A methionine on a helix of the bacterial HIT domain-containing protein lies beside a β-strand, and together they mark the site for a 90-residue minibinder. All structures and binding effects here come from computation, not measurement.

Target sequence: MTRGHTLVIPKRHVASYFDLHEPEVNAIHKMLSMTKKNLEEQDKTVTGFNVGVNVGKDAGQSIFHVHVHLIPRRKGDMENPQGGVRGVIPSKRTY

Starting binder: MELFPDVDDGGATPVAIVLTRFRRYVNVTFVFVVDGRTYRITLRRRRLSPLTDEILEPMHRAAVRRVRRVVAEGGPPTVTPEYDDDNPDQ

A model of the two together, with the target as the first chain:
């Protein structure tokens, strides 16, 4: 488990990120931004972030209630970080 | 799985949970809106096991009690954990 890994979970029972109302998306963004700032201030080893959601079973969604991930990244935490979120399908990480 | 257990909130309805995992802790922040003002109540838990409804329900109840007190007393809208042993980012 990556230190500082954060989940933002809205109260409303909605399975898909794409069914969030615009005010909910704005609130989630504010919560992510506040958490990012706090992590950077409290831990100087944090040098990057991934933000992501799993939408649908085939994308790995196991709980059908929106979970927005904030994943702090640190120098050297992965051998080949280039491509970032494209690496969810490892064979398609690179062009 | 029910991520927002049914709890008597006395009008302090939670709008989100923010979970931040550390080596020895997880911070669980319950976000409430009361009379148009946003309150953030953070509770800290030492176990690193997965958070289940059985674990979250009492934390939610504690957060509701704390936000009710803060609103009644005019306290700060952001409340941090009372049992911080060390550095809160650990």
């Amino acid at each position: 488990m990556t230190r500082g890994h954060t989940l933002v979970i809205p109260k409303r029972h909605v399975a898909s990120y794409f069914d969030l109302h615009e005010p909910e998306v704005n609130a989630i963004h504010k919560m992510l931004s506040m958490t990012k700032k706090n992590l950077e201030e409290q831990d100087k080893t944090v040098t990057g972030f991934n933000v992501g959601v799993n939408v649908g079973k085939d994308a790995g969604q196991s709980i059908f209630h929106v979970h927005v991930h904030l994943i702090p990244r640190r120098k050297g935490d992965m051998e080949n970080p280039q491509g970032g979120v494209r690496g969810v399908i490892p064979s398609k990480r690179t062009y | 799985m029910e991520l927002f257990p049914d709890v008597d909130d006395g009008g302090a309805t939670p709008v989100a949970i923010v979970l931040t995992r550390f080596r020895r802790y997880v911070n669980v922040t319950f976000v409430f809106v009361v009379d148009g003002r946003t309150y953030r109540i953070t509770l800290r838990r030492r176990r690193l096991s997965p958070l289940t409804d059985e674990i979250l329900e009492p934390m939610h109840r504690a957060a509701v009690r704390r936000v009710r007190r803060v609103v009644a007393e005019g306290g700060p809208p952001t409340v941090t954990p009372e049992y911080d042993d060390d550095n809160p980012d650990q």

The binder's first strand pairs with the target's backbone from Gly4 to Lys11, next to that methionine, target Met31. Below, residues belong to the binder unless marked as the target's. Each mutant is built on and compared with the current lead, initially the starting binder.

Problem. Strand residue Val18 rests against target Val8 and Met31, and loop residue Phe22 against target Gly4 and Leu39. Might a mutant with Val18→Phe and Phe22→Val be expected to bind more poorly?

Solution. Yes, poorer binding is expected, and the binder cannot be placed reliably. Crowding at 18 or lost nonpolar contact at 22 could be responsible.

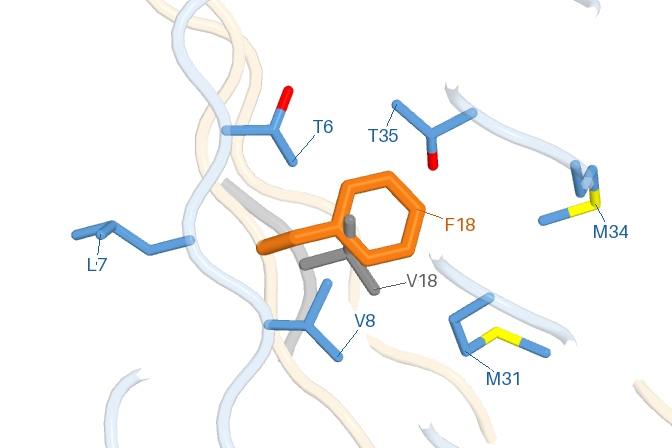
Val18→Phe, with the old side chain gray, the new one orange, and target residues including Val8 and Met31 blue. Each close-up shows one of several predicted models, with close polar atoms joined by dashes; the text counts only contacts that most of the models share.

Problem. Val15 and Ile17 form backbone hydrogen bonds with target Lys11 and Ile9, respectively, while Asp89 grazes target Arg3 and Asp43. Should I expect Val15→Glu, Ile17→Val and Asp89→Thr to leave binding intact, or change it?

Solution. Expect a change for the worse, with no dependable bound structure. Glutamate favors strands less than valine does and may unsettle the pairing, though its effect is not isolated.

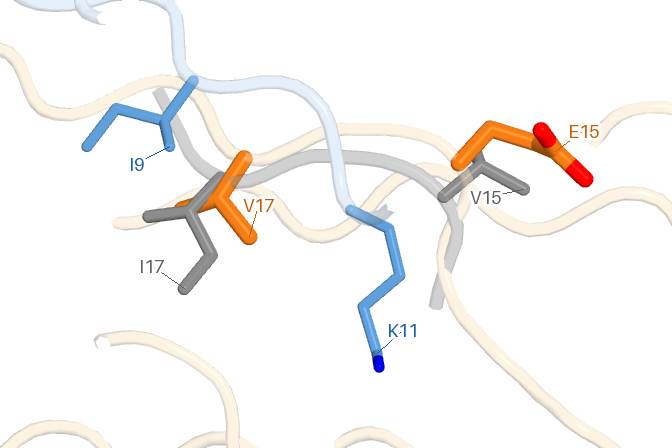
Ile17→Val and Val15→Glu with target Ile9 and Lys11.

Problem. Loop residue Phe4 lies against target Ile9, Pro10, Lys11 and His65, while Asp89 sits at the fringe. Will Phe4→Leu with Asp89→Ser let the binder engage more strongly?

Solution. No, about as strongly, by prediction. Leu4 keeps only target Lys11, and Ser89 meets target Gln42. Either the ring's contacts matter little or the substitutions offset each other.

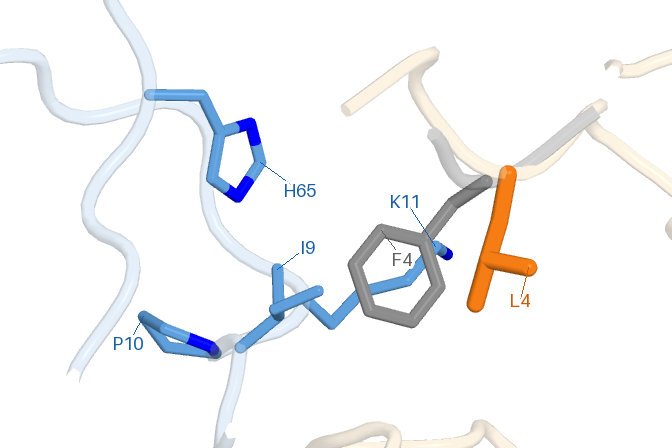
Phe4→Leu with target Ile9, Pro10, Lys11 and His65.

Problem. Val31, on the second strand, touches target Met31. Might Val31→Met, together with the peripheral Asp89→His, be expected to weaken binding?

Solution. Yes, weaker binding is predicted, and the binder's placement becomes uncertain. A long methionine may not fit where compact valine does, although His89 could also contribute.

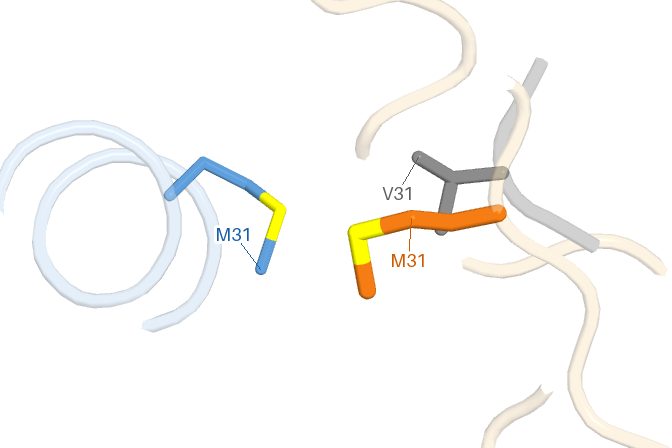
Binder Val31→Met beside target Met31.

Problem. Leu19, in the first strand, leans on target Leu7 and hydrogen-bonds to its backbone. Should I expect Leu19→Ile to preserve binding, or change it?

Solution. Expect a change for the better, making this the current lead. Ile19 keeps the backbone bond but loses the packing, so contacts do not explain the gain. Isoleucine, both nonpolar and β-branched, may steady the strand.

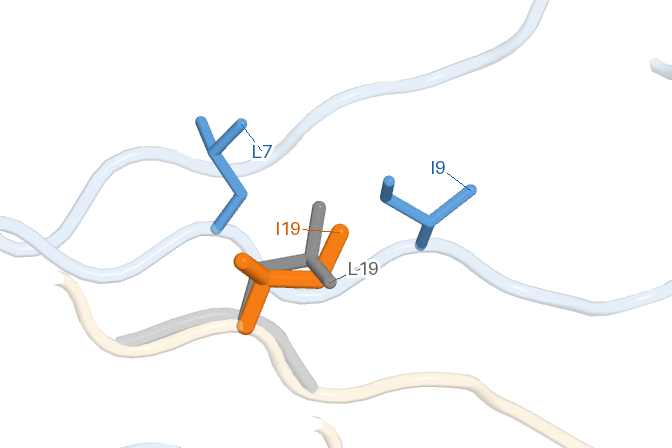
Leu19→Ile with target Leu7 and Ile9.

Problem. Loop residue Arg23 brushes target Arg3, another positive residue. Will Arg23→Gln let the binder engage more strongly?

Solution. No, predicted binding is about the same. Gln23 is just as marginal a contact, suggesting there is little repulsion to relieve.

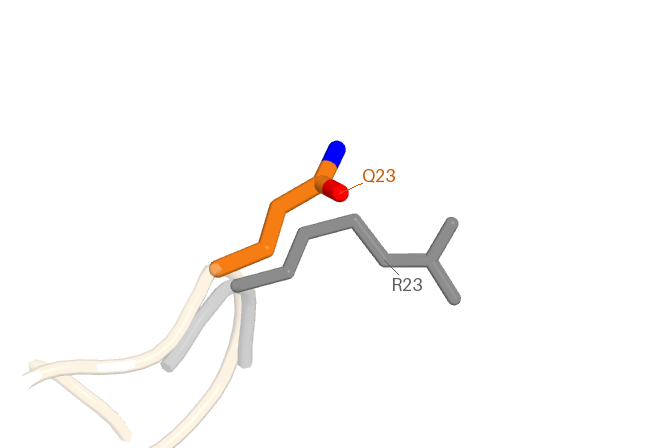
Arg23→Gln, with no target residue near enough to draw.

Problem. Ile17 pairs through its backbone with target Ile9. Might Ile17→Val alone be expected to impair binding?

Solution. No; binding should be similar. Val17 keeps the hydrogen bond and settles against target Ile9. Either β-branched side chain seems adequate, which points to Glu15 or Thr89 in the earlier triple mutant.

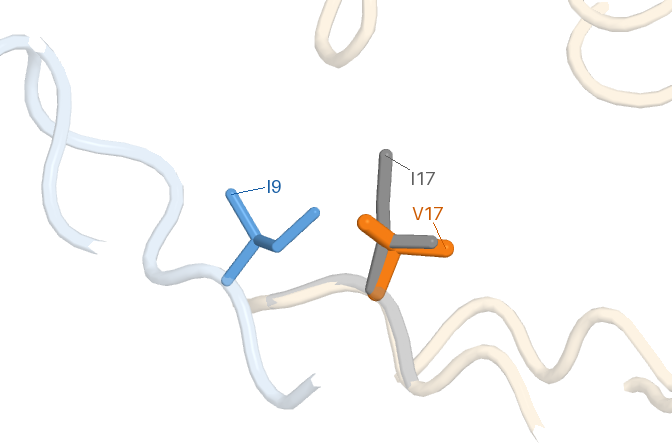
Ile17→Val beside target Ile9.

Problem. Strand residue Ala16 contacts target Met31, and loop residue Arg47 skims target Met1. Should I expect Ala16→Gly with Arg47→Leu to leave binding intact, or change it?

Solution. Predicted binding improves, and both substitutions carry forward. Gly16 only grazes the target and Leu47 makes no lasting contact, but Pro14 now meets target Lys11 and Ile17 meets target Ile9. Removing a methyl group may let the strand sit closer, though neither substitution is tested alone.

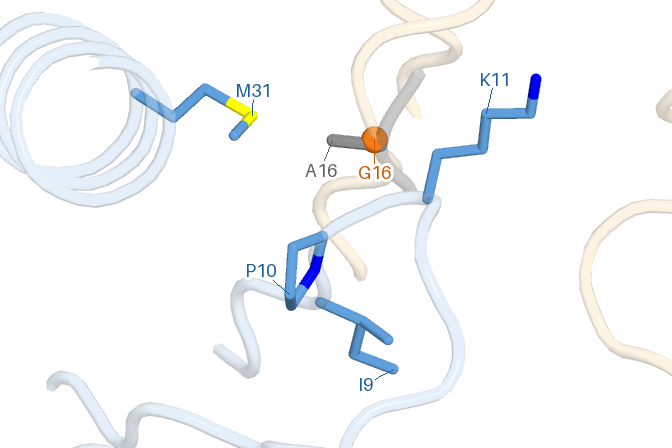
Ala16→Gly with target Ile9, Pro10, Lys11 and Met31.

Problem. Val31 still rests on target Met31. Will Val31→Thr let the binder engage more strongly?

Solution. No, less strongly, by prediction. Thr31 loses that contact. Target Lys11 also trades its backbone bond with Val15 for one with Pro14 and gains a salt bridge to Asp9. Threonine resembles valine in shape, so its polar hydroxyl is the likely mismatch with methionine.

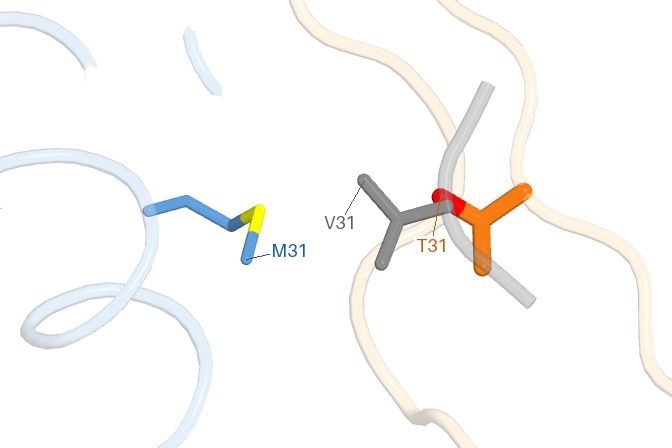
Binder Val31→Thr beside target Met31.

Problem. Leu3 touches target Ile9, Phe4 touches target Pro10 and Lys11, and Val15 pairs with that lysine's backbone. Might a mutant with Leu3→Tyr, Phe4→Asp and Val15→Gln be expected to bind more poorly?

Solution. Yes, poorer binding is expected. Gln15 retains the backbone bond, but Tyr3 and Asp4 find no stable partners, and Pro14 slips off target Lys11. A more polar loop probably suits this largely nonpolar patch less well, though Gln15 may share the blame.

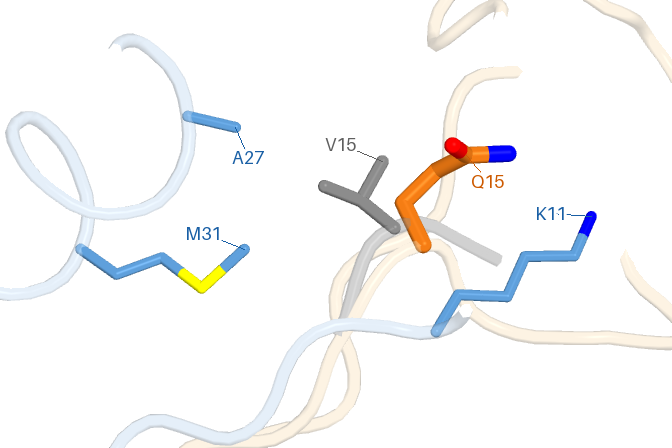
Val15→Gln with target Lys11, Ala27 and Met31.

Problem. Arg40, on the third strand, lies against target Met34. Should I expect Arg40→Phe to preserve binding, or change it?

Solution. Expect a change for the better; Phe40 joins the current lead. It reaches target Lys30 and Met31 as well as Met34. An aromatic ring plausibly fits the methionines and the lysine's hydrocarbon stem better than a flexible, charged arginine does.

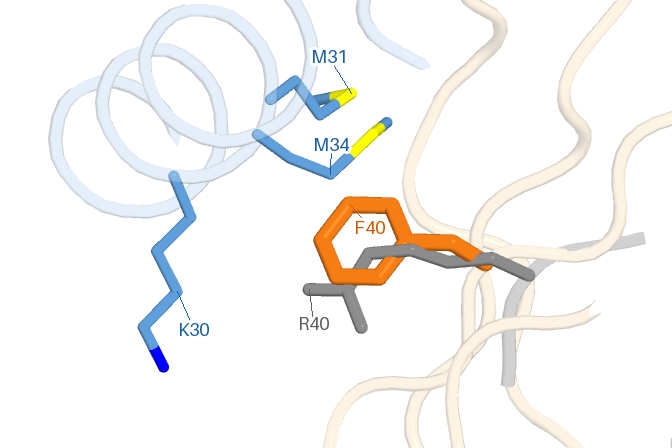
Arg40→Phe with target Lys30, Met31 and Met34.

Problem. Neither the binder's terminal Met1 nor Pro81, on its fourth strand, consistently touches the target. Will Met1→Asp with Pro81→Ala strengthen engagement?

Solution. No, computed binding stays about level. Asp1 contacts target His13 and hydrogen-bonds to target His65, while Ala81 stays clear. New contacts from a mobile terminus may barely repay the cost of ordering it.

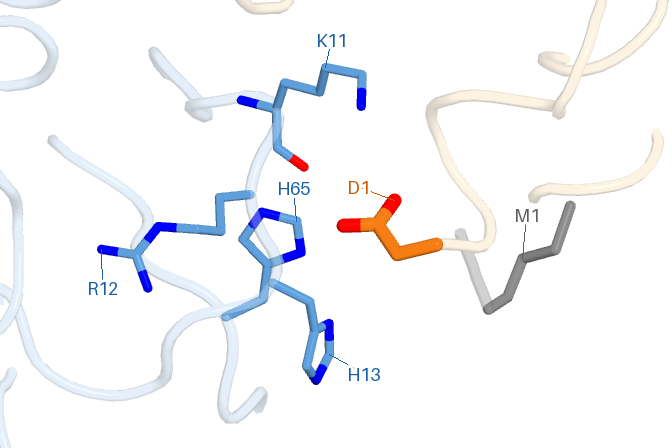
Met1→Asp with target Lys11, Arg12, His13 and His65, the old binder overlaid on the new pose.

Problem. Loop residue Asp9, like Met1, has no regular target partner. Might Met1→Asp with Asp9→Thr be expected to weaken binding?

Solution. No; this mutant should bind better, and it becomes the current lead. Thr9 stays off the target, but Asp1 and Leu3 form backbone bonds with target His13 and Lys11, respectively. Glu2 and Leu3 replace Phe4 against that lysine, and Leu3 leaves target Ile9. The added backbone pairing may explain the gain, but Asp1 brings none alongside Ala81, so Thr9 or the combination may matter.

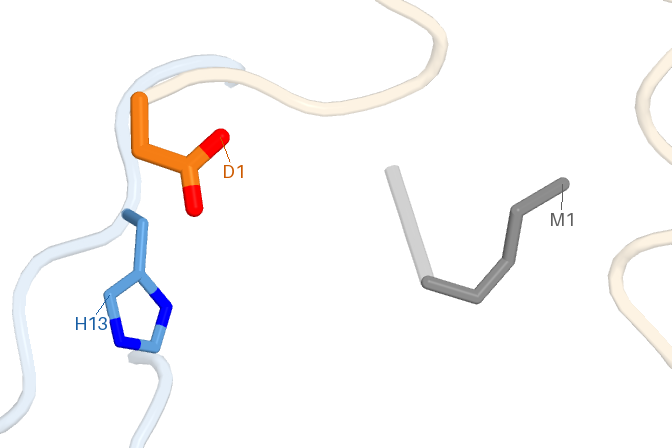
Met1→Asp with target His13, the old binder overlaid on the new pose.

Problem. Arg68, in the binder's helix, makes no sustained target contact. Should I expect Arg68→Leu to leave binding intact, or change it?

Solution. Expect it to stay intact. Pro14 shifts from packing against target Lys11 to hydrogen-bonding with it, but Leu68 remains outside the interface, which probably explains the indifference.

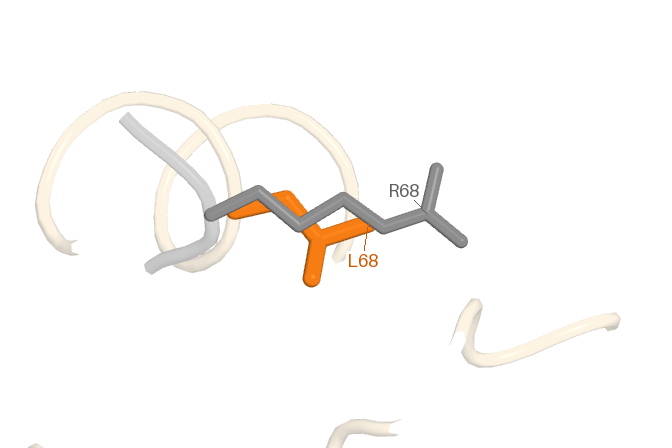
Arg68→Leu, with no target residue near enough to draw.

Problem. Leu3 bonds to the backbone of target Lys11 and nestles against that residue and target His65, while Ile19 pairs with target Leu7. Will Leu3→Phe with Ile19→Thr let the binder engage more strongly?

Solution. No, weaker engagement is predicted. Phe3 moves to target Ile9, Phe4 returns to target Lys11, and the backbone bonds from positions 1 and 3 disappear. Thr19 keeps its pairing. The bulkier ring may dislodge the terminus, and added polarity at 19 may also cost something.

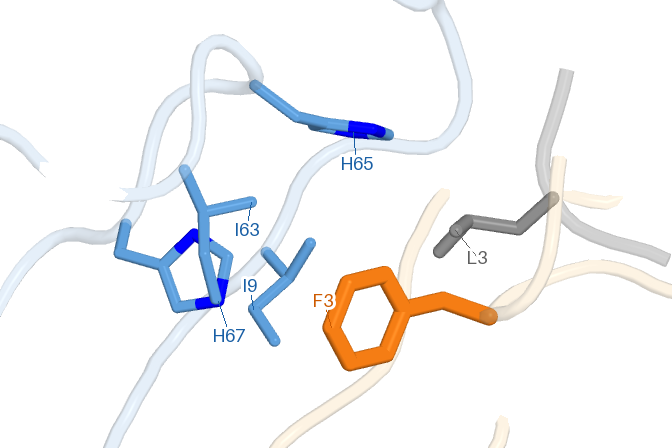
Leu3→Phe with target Ile9, Ile63, His65 and His67, the old binder overlaid on the new pose.

Problem. Thr38, on the third strand, touches and hydrogen-bonds to target Lys30. Might Thr38→Asp be expected to impair binding?

Solution. No; binding should be similar. Asp38 forms a salt bridge with target Lys30, while Phe40 loses contact with that lysine, apparently an even trade.

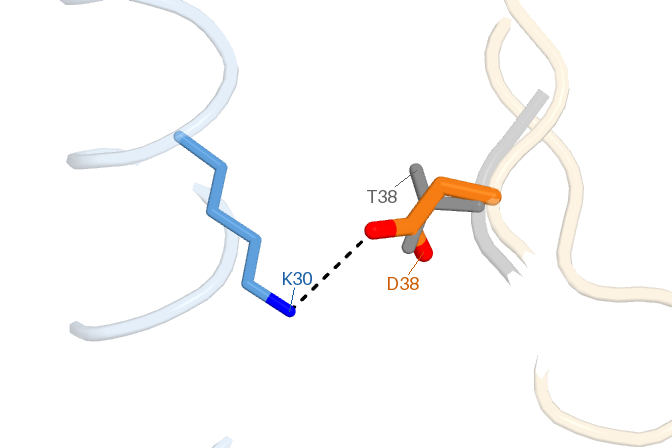
Thr38→Asp beside target Lys30.

Problem. Gly16 lightly brushes target Ile9, Pro10, Lys11 and Met31, and Arg23 lies near target Arg3. Should I expect Gly16→Ile with Arg23→Gln to preserve binding, or change it?

Solution. Expect a large change for the worse. Ile16 presses against target Ala27, Ile28 and Met31, while Asp1 and Leu3 lose their backbone bonds to the target. Since Gln23 alone makes little difference in an earlier lead, Ile16 is the likely cause, perhaps acting as a wedge.

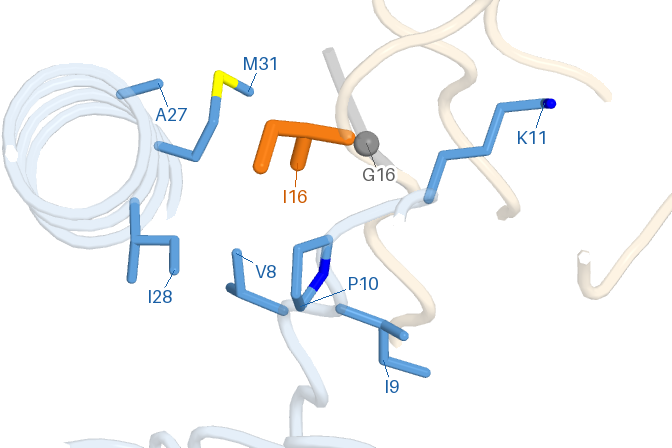
Gly16→Ile with target residues including Ala27, Ile28 and Met31.

Problem. Thr38 hydrogen-bonds to target Lys30, while Leu47 and Pro81 have no persistent target partners. Will Thr38→Asp, Leu47→Arg and Pro81→Ala let the binder engage more strongly?

Solution. Yes, more strongly, by prediction, and all three are kept. Asp38 again forms the salt bridge as Phe40 leaves target Lys30; Arg47 and Ala81 stay off the target. Asp38 alone is about neutral, so the contacts do not explain the improvement.

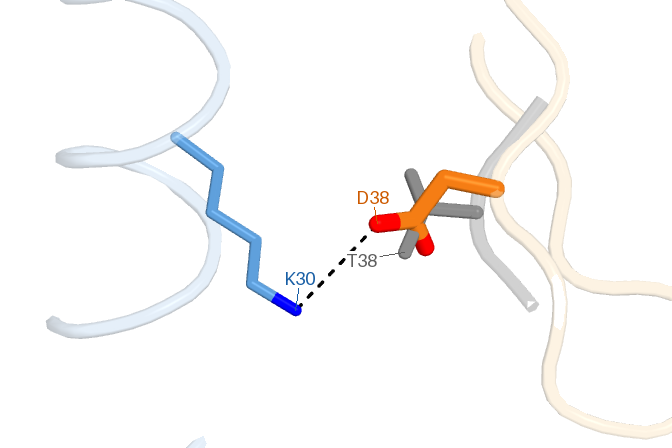
Thr38→Asp with target Lys30.

This mutant is the best design overall, with a confidently modelled interface and far better predicted binding than the start. It carries Met1→Asp, Asp9→Thr, Ala16→Gly, Leu19→Ile, Thr38→Asp, Arg40→Phe and Pro81→Ala, with position 47 back to arginine.

Final binder: DELFPDVDTGGATPVGIVITRFRRYVNVTFVFVVDGRDYFITLRRRRLSPLTDEILEPMHRAAVRRVRRVVAEGGPPTVTAEYDDDNPDQ

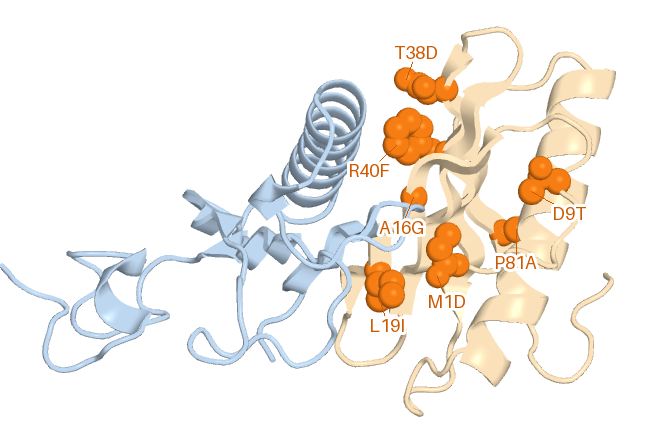
The final complex, with the target pale blue, the binder pale orange, and side chains that differ from the start as orange spheres.

The predictions favor a binder that extends the target's sheet, pairing the backbones of positions 15, 17, 19 and 21 with the target's Gly4 to Lys11 stretch. Nonpolar β-branched residues suit 15, 17 and 19, and a very small residue suits 16. At one end, Asp1 and Leu3 add backbone bonds to target His13 and Lys11, and Glu2 forms a salt bridge with that lysine. At the other, Thr20 hydrogen-bonds to target Thr6, and Phe22 covers target Gly4, Leu39 and Gln42.

Over the target's helical methionines, the predictions favor nonpolar cover: compact valines at 18 and 31 and an aromatic ring at 40. Threonine or aspartate at 38 can partner target Lys30. They argue against bulk at 16 above all, and against polarity at 31. Less certainly, because the substitutions come in groups, they disfavor larger residues at 3, 18 and 31, a smaller one at 22, and polar ones at 4, 15 and 19.